A helical minibinder against an Ancylobacter peptidase domain

A phenylalanine, set in a loop between a proline and a pair of glycines, was the most distinctive residue of this site. The target was a peptidase S24/S26A/S26B/S26C domain-containing protein from Ancylobacter, and the binder was a helical minibinder of 74 residues. All structures and outcomes described here were computed predictions, and none was measured in an experiment.

The target sequence, possibly a single domain of the protein: MSGDLFGQAVPATALLSPQLRLEMVPSDTMEPTLRSRWDHVLVRPCTSYEGEGIYLMSDPFGGVKLTRASSTLGGRKGHLLLYSDNKHYGEHVVERDWFDESVLAIVVADVKVRDARLLMPAPASREVRP

The starting binder: MSFKEVHKEFLKALKEARKSGHTEESKKEMRKAHKEFYKQFKKDILNAKNSPEFREMLENYQEGSKEFMKFMKQ

Modelled complex:
Amino acid sequence: MSGDLFGQAVPATALLSPQLRLEMVPSDTMEPTLRSRWDHVLVRPCTSYEGEGIYLMSDPFGGVKLTRASSTLGGRKGHLLLYSDNKHYGEHVVERDWFDESVLAIVVADVKVRDARLLMPAPASREVRP
Amino acid sequence: MSFKEVHKEFLKALKEARKSGHTEESKKEMRKAHKEFYKQFKKDILNAKNSPEFREMLENYQEGSKEFMKFMKQ
């Protein structure tokens, strides 16, 4: 999302763009910010670095994970720093070409379910909410 | 060939490789198959039509890759 210094509201229709994908958080790399298998993200598929943000990444060994990427923190031209909110994961600097081969999408929004029971068809099986 | 078909064929190849035993030849064949599996995933995931299809591709990719790693670690 581009920076708008005037703070203009994001219209709801932008969140309905057919280019967006709603995905369950696939990894624990962004915990506690985004909880694996419980939280969701709206992502937009991409093939290259598009600025600082959280990206959905793949690797040849089956990993699908979220990671933060930053060119300003990468220290050198053509490099990116990849890092995670989960402190069990280290940081590493990668070449831009490597990142572009690995990236699947950029996260555009977090989606936090407040009460999963409200996602069920009403009313036959609905329990009393706390 | 779509990723859905490539995924199906990849799992079939893994089953056959397990029956043949964990040999250098079977590992070589599975590494080759895995390269094509990943290549097709990367190609198709960008063109997924909607969220359900995108999710299915991610799930199939993770499943196939998990099974591949189990085979290679034997």

In the starting model, the binder met the target with its second and third helices and the loop between them. Helix 2 ran from target Pro60 and Ser58, past Leu104, to Pro45, Cys46 and Thr47. The connecting loop lay against target Arg21, and helix 3 returned across target Leu56 and Val64 to the loop phenylalanine, Phe61. Each variant was made from the best design so far and compared with it. That design, called the reference, was initially the starting binder.

The first variant, I45A/L46N, changed neighbouring residues in helix 2. Binder Ile45 had only grazed target Leu104, while Leu46 had rested against target Pro45, Cys46 and Thr47. The variant ranked far lower and could not be placed on the target with confidence. Shortening one hydrophobic side chain and making the next polar probably removed useful nonpolar surface, although the two effects could not be separated.

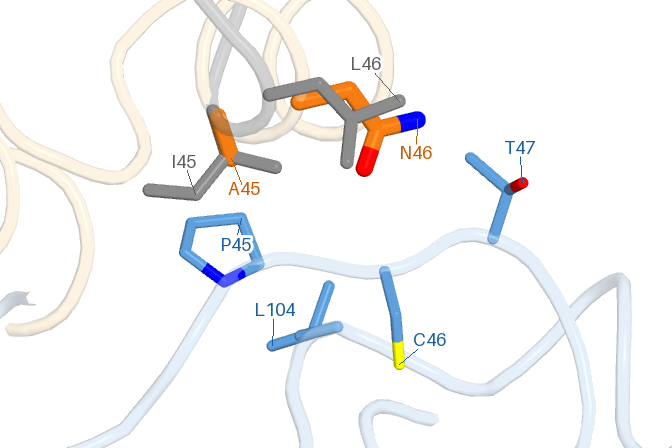
The I45A/L46N variant laid onto the reference pose, with old side chains in gray, new ones in orange, and target Pro45, Cys46, Thr47 and Leu104 in blue. Throughout, dashed lines are the polar contacts of just the one model drawn; the text counts only contacts that most of the models share.

M69V shortened the helix 3 residue that lay against target Phe61. The ranking was essentially unchanged, and the reference was kept. Valine reached the same ring, suggesting that either nonpolar side chain could serve in this background.

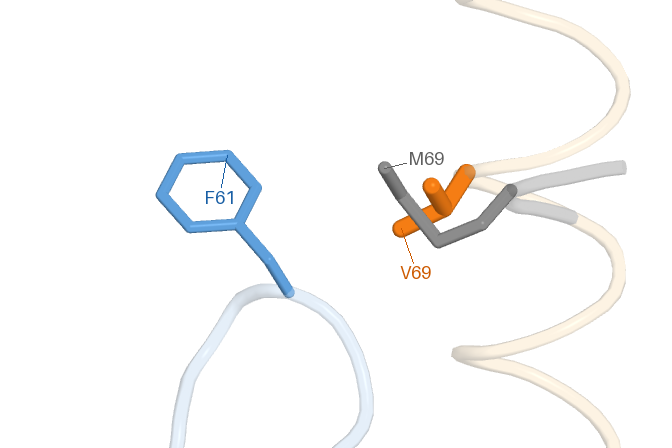
The binder mutation M69V beside target Phe61.

Y38F/F41I altered two aromatic residues of helix 2. Binder Tyr38 had hydrogen bonded to target Ser58 and leaned on Asp59 and Pro60, while binder Phe41 had covered target Leu104. The modelled interface deteriorated. Phe38 touched target Ser58 and Leu104 but had no hydroxyl for the hydrogen bond, and Ile41 found no lasting partner. A new contact between binder Phe68 and target Phe61 did not make up the difference. The missing hydroxyl, the shorter reach at position 41, or both could have been responsible.

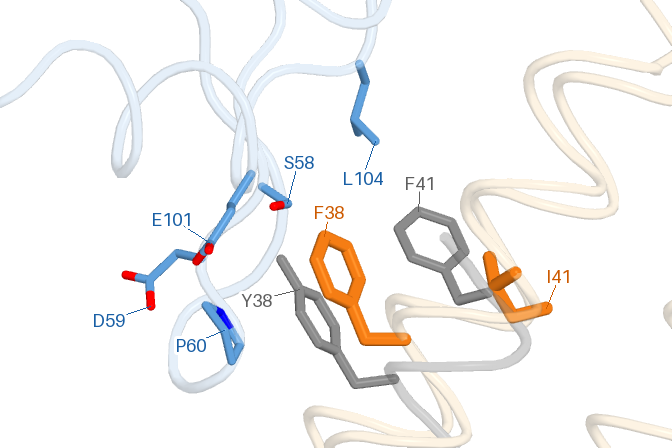
Y38F/F41I with target Ser58, Asp59, Pro60, Glu101 and Leu104.

In the binder's connecting loop, N50L replaced an asparagine that made only glancing contact with target Arg21. This mutation was predicted to destabilize the complex severely, and no reliable binding arrangement emerged. So faint a contact did not explain the result. Asparagine often supports turns and the starts of helices, so leucine may have disturbed the way the loop led into helix 3.

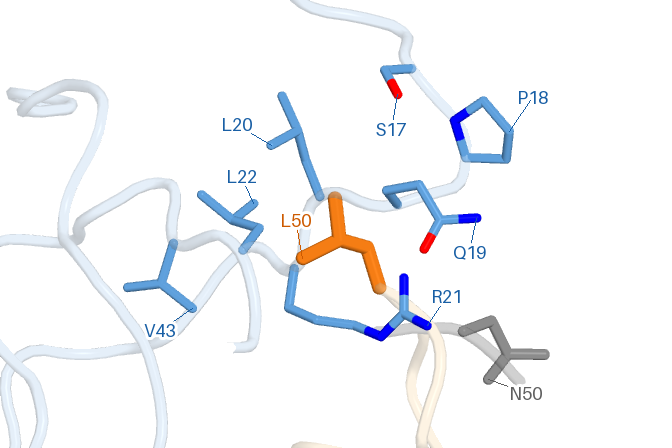
N50L superimposed on the reference pose, near target residues Ser17 through Leu22 and Val43.

R55K/Y61R changed two positions in helix 3. Binder Arg55 had brushed target Glu23 and Met24, and Tyr61 had hydrogen bonded to the backbone of target Asp59 while lying against Gly62. The pair ranked far below the reference, with the binder's position left uncertain. Exchanging an aromatic ring for a flexible, charged side chain was the more drastic change and the likelier cause, but neither mutation was tested alone.

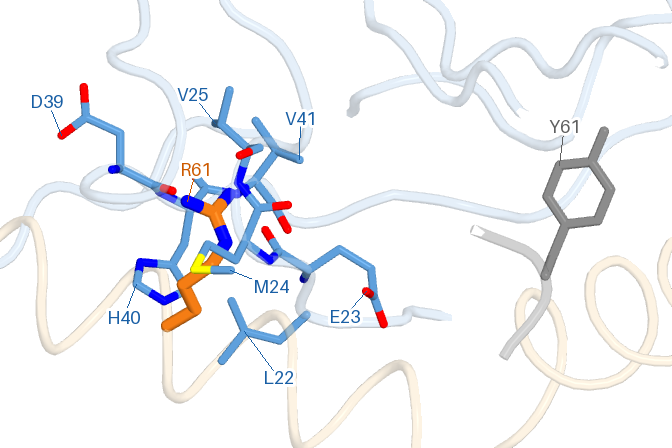
Y61R laid onto the reference pose, with target Leu22 through Val25 and Asp39 through Val41.

L46K put a charge on the binder position that had nestled against target Pro45, Cys46 and Thr47. It ranked lower. Lys46 made no consistent contact, and the surrounding interface rearranged. Binder Lys42, Ala48 and Ser51 lost their hydrogen bonds to target Val103, Arg21 and Leu22, respectively. In exchange, binder Ile45 settled on target Leu104, binder Lys49 met target Pro45, and the Ser51 backbone bonded to target Arg21. This patch appeared to prefer a hydrophobic partner, which also fitted the earlier variant containing L46N.

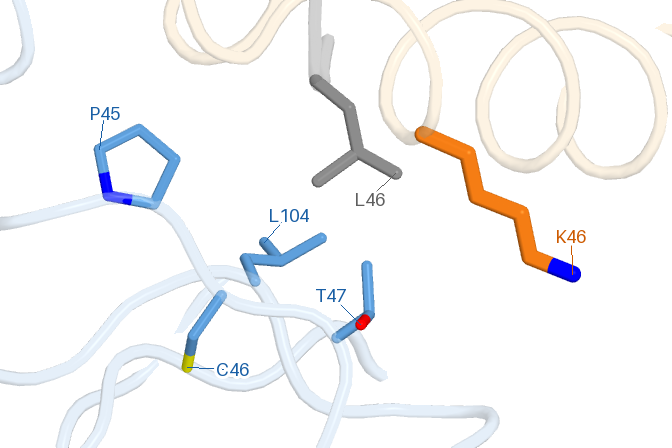
L46K beside target Pro45, Cys46, Thr47 and Leu104.

S26N/I45L combined two helix 2 mutations. Binder Ser26 had no regular contact with the target, and Ile45 scarcely reached target Leu104. The modelled interface improved, and this variant became the reference. Leu45 now sat against Leu104, binder Tyr38 added packing against target Ser58, and Asn26 stayed out of the interface. Leucine branches farther from the backbone than isoleucine and is more comfortable in a helix, so I45L was the plausible source of the gain, though a contribution from S26N could not be excluded.

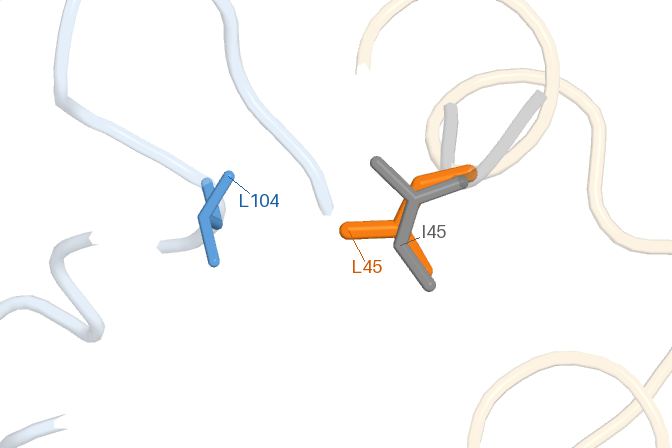
The binder mutation I45L next to target Leu104.

F41N exchanged the binder ring lying on target Leu104 for a small amide. The change was predicted to destabilize the complex. Asn41 kept no stable contact with the target, just as isoleucine had kept none there. Since one replacement was polar and the other hydrophobic, the shared problem was probably loss of the phenyl ring's size and reach.

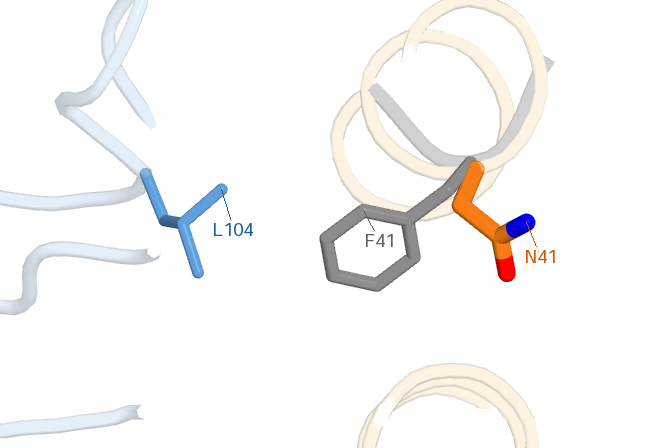
F41N shown with target Leu104.

M69V was then made in the S26N/I45L background, where the binder's methionine still lay against target Phe61. This time it ranked higher and was carried forward. Val69 touched the same ring, so the contacts explained neither the gain nor its absence earlier. A compact side chain gives up less freedom on binding than methionine does, but any such advantage seemed to depend on the rest of the design.

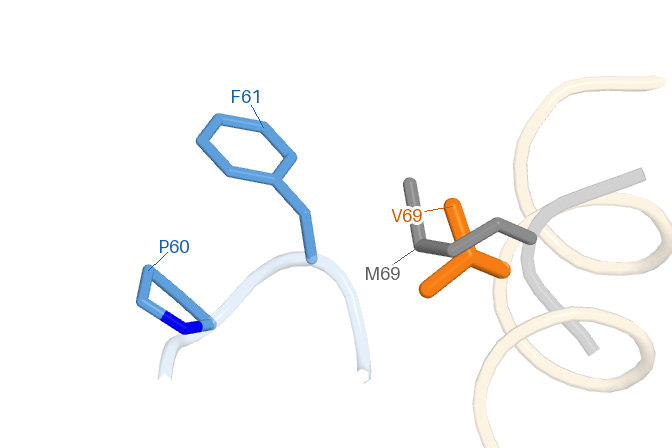
M69V alongside target Pro60 and Phe61.

A48S added a hydroxyl to a binder loop residue that had hydrogen bonded to target Arg21 through its backbone alone. The mutation was predicted to stabilize the complex, and it joined the reference. Ser48 retained the backbone bond and also engaged Arg21 with its side chain, while binder Leu58 gained contact with target Leu56. Serine probably suited this spot because it offered the arginine a polar partner while adding little bulk to the loop.

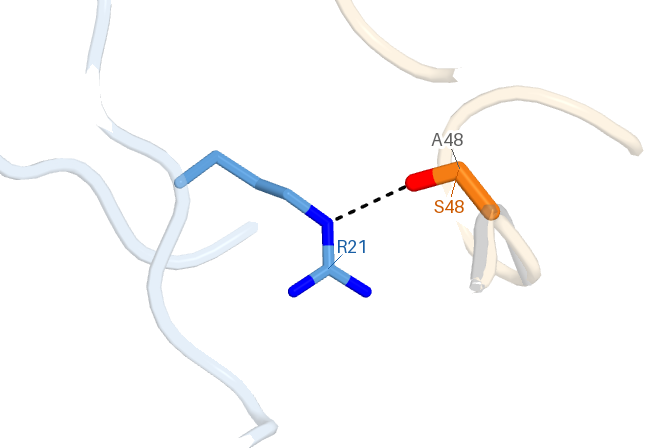
The binder mutation A48S beside target Arg21.

F54M replaced a helix 3 ring that sat among target Arg21, Glu23, Val43, Pro45 and Leu56. The ranking fell sharply, and the binder no longer had a dependable position on the target. Methionine preserved hydrophobic character, so shape was the likely issue. A broad, rigid ring could span the nonpolar residues and the aliphatic stems of the charged ones in a way that a thin, flexible chain presumably could not.

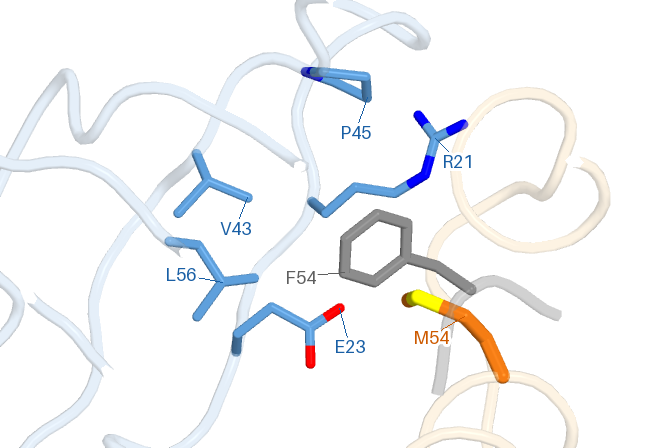
F54M among target Arg21, Glu23, Val43, Pro45 and Leu56.

Y38M/N50S paired a mutation in helix 2 with one in the loop. In the reference, binder Tyr38 lay against target Ser58 and hydrogen bonded both to it and to the backbone of Glu101, while the backbone of binder Asn50 bonded to target Arg21. This variant ranked lower. Ser50 preserved the backbone bond, but Met38 lost the tyrosine's interactions and touched target Pro60 instead. Binder His34 and Tyr61 gained hydrogen bonds to the backbone of target Pro60 and Asp59, respectively, while binder Lys42, Leu58 and Tyr61 lost their packing against target Leu104, Leu56 and Val64. The pattern pointed toward position 38, although this pair alone could not establish that.

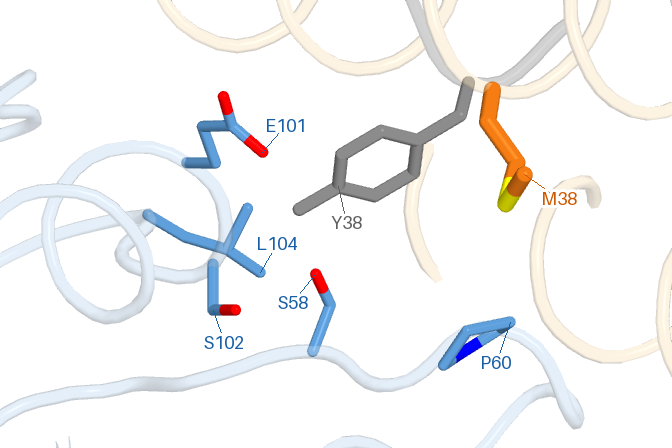
Y38M with target Ser58, Pro60, Glu101, Ser102 and Leu104.

K42Q/Q62E removed a positive charge from helix 2 and added a negative one to helix 3. Binder Lys42 had hydrogen bonded to the backbone of target Asp100, Glu101 and Val103 and lain along Leu104, and binder Gln62 had touched target Val64. The modelled interface deteriorated badly, leaving no trustworthy placement. The lysine had sat at the end of a target helix, where exposed carbonyl oxygens welcome a positive charge, and neutral glutamine was probably a poor substitute. A carboxylate beside nonpolar Val64 may also have been costly, and the variant did not distinguish these effects.

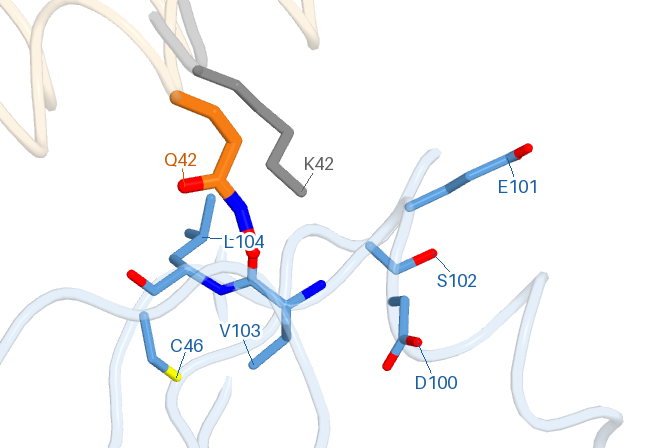
K42Q near target Cys46 and residues Asp100 through Leu104.

L45Q placed a polar side chain of similar size where the binder's leucine met target Leu104. A large destabilization of the complex was predicted. Gln45 still touched Leu104, but packing was lost between binder Tyr38 and target Ser58, binder Lys42 and target Leu104, and binder Phe54 and target Val43. Filling the space was evidently not enough. An amide pressed against a leucine gives up water without gaining a hydrogen bond from that side chain, which may have unsettled the seating of both helices.

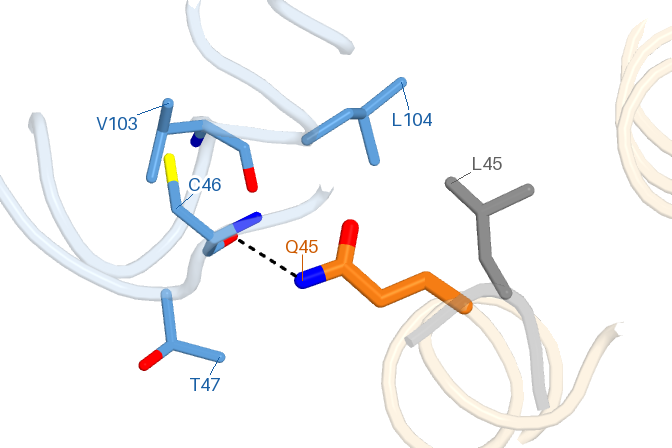
L45Q beside target Cys46, Thr47, Val103 and Leu104.

A33D/P52A changed binder residues in helices 2 and 3, neither of which had a persistent contact with the target. The variant ranked about level with the reference and was not adopted. Both new side chains stayed out of the interface, although binder Leu58 lost its contact with target Leu56. These positions seemed tolerant of the two substitutions, probably because neither had a target surface to match.

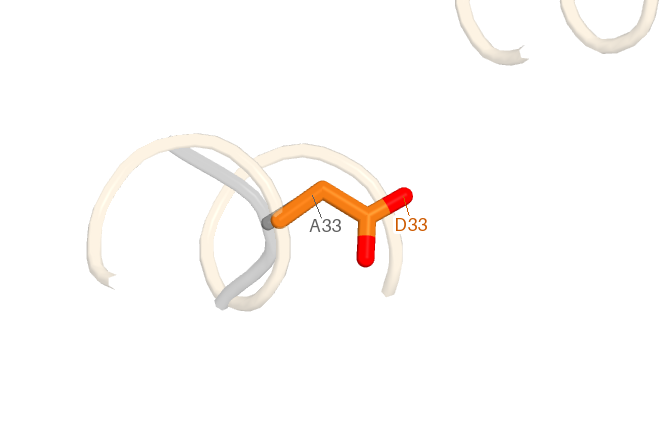
The binder mutation A33D, with no target residue near enough to be drawn.

Y38M on its own removed the binder tyrosine that linked target Ser58 with the backbone of Glu101. The modelled interface deteriorated. Met38 again turned to target Pro60, and binder Lys42, Leu58 and Tyr61 again lost their packing against target Leu104, Leu56 and Val64. Binder His34 gained contact with Pro60, and binder Tyr61 and Gln62 bonded to the backbone of target Asp59 and Gly62, without offsetting the loss. Y38M was therefore unfavorable even without N50S. Together with the earlier variant containing Y38F, this suggested that the position needed a hydroxyl held out on a rigid ring.

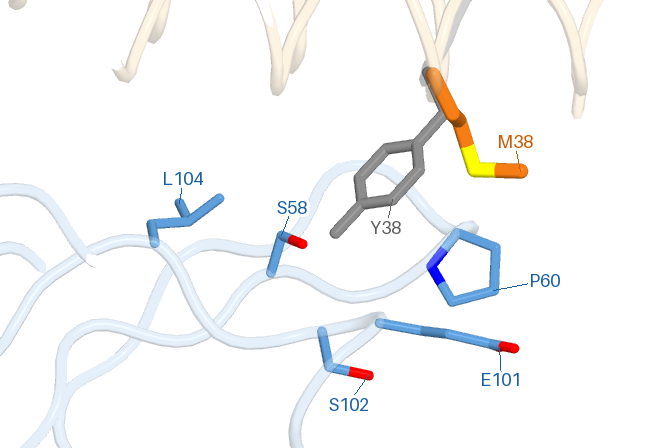
The single mutation Y38M among target Ser58, Pro60, Glu101, Ser102 and Leu104.

The best design overall carried S26N/I45L/A48S/M69V. It ranked far higher than the starting binder, and its interface was predicted with confidence.

Its sequence: MSFKEVHKEFLKALKEARKSGHTEENKKEMRKAHKEFYKQFKKDLLNSKNSPEFREMLENYQEGSKEFVKFMKQ

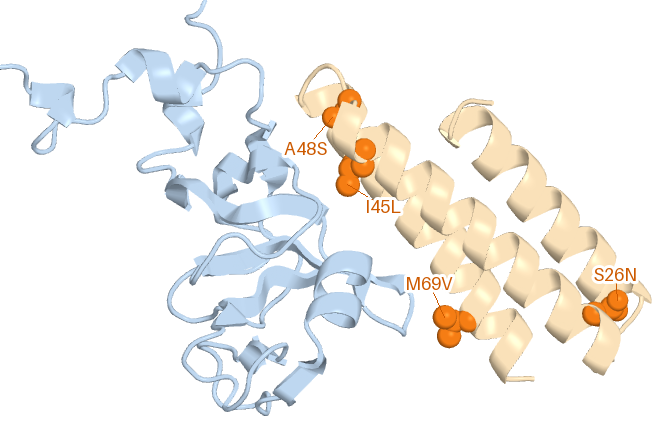
The whole final complex, with the target in pale blue, the binder in pale orange, and side chains that differ from the start as orange spheres.

Against this target, the predictions favored a hydrophobic face on binder helix 2, with Phe41 and Leu45 covering target Leu104, and Leu46 resting on target Pro45 and Thr47. Beside that face they favored specific polar groups: a tyrosine at binder position 38 to bridge target Ser58 and Glu101, and probably a lysine at 42 for the backbone of target Asp100, Glu101 and Val103. In the binder loop, the small polar residues Ser48 and Asn50 suited target Arg21. Helix 3 did best with a phenyl ring at 54 over target Val43, Pro45 and Leu56, probably a tyrosine at 61, and a nonpolar residue at 69 against target Phe61, where valine helped in one of the two backgrounds tried. The changes to avoid, by the same predictions, were polar or charged side chains at binder positions 41, 45 and 46, leucine at 50, and methionine in place of the rings at 38 and 54.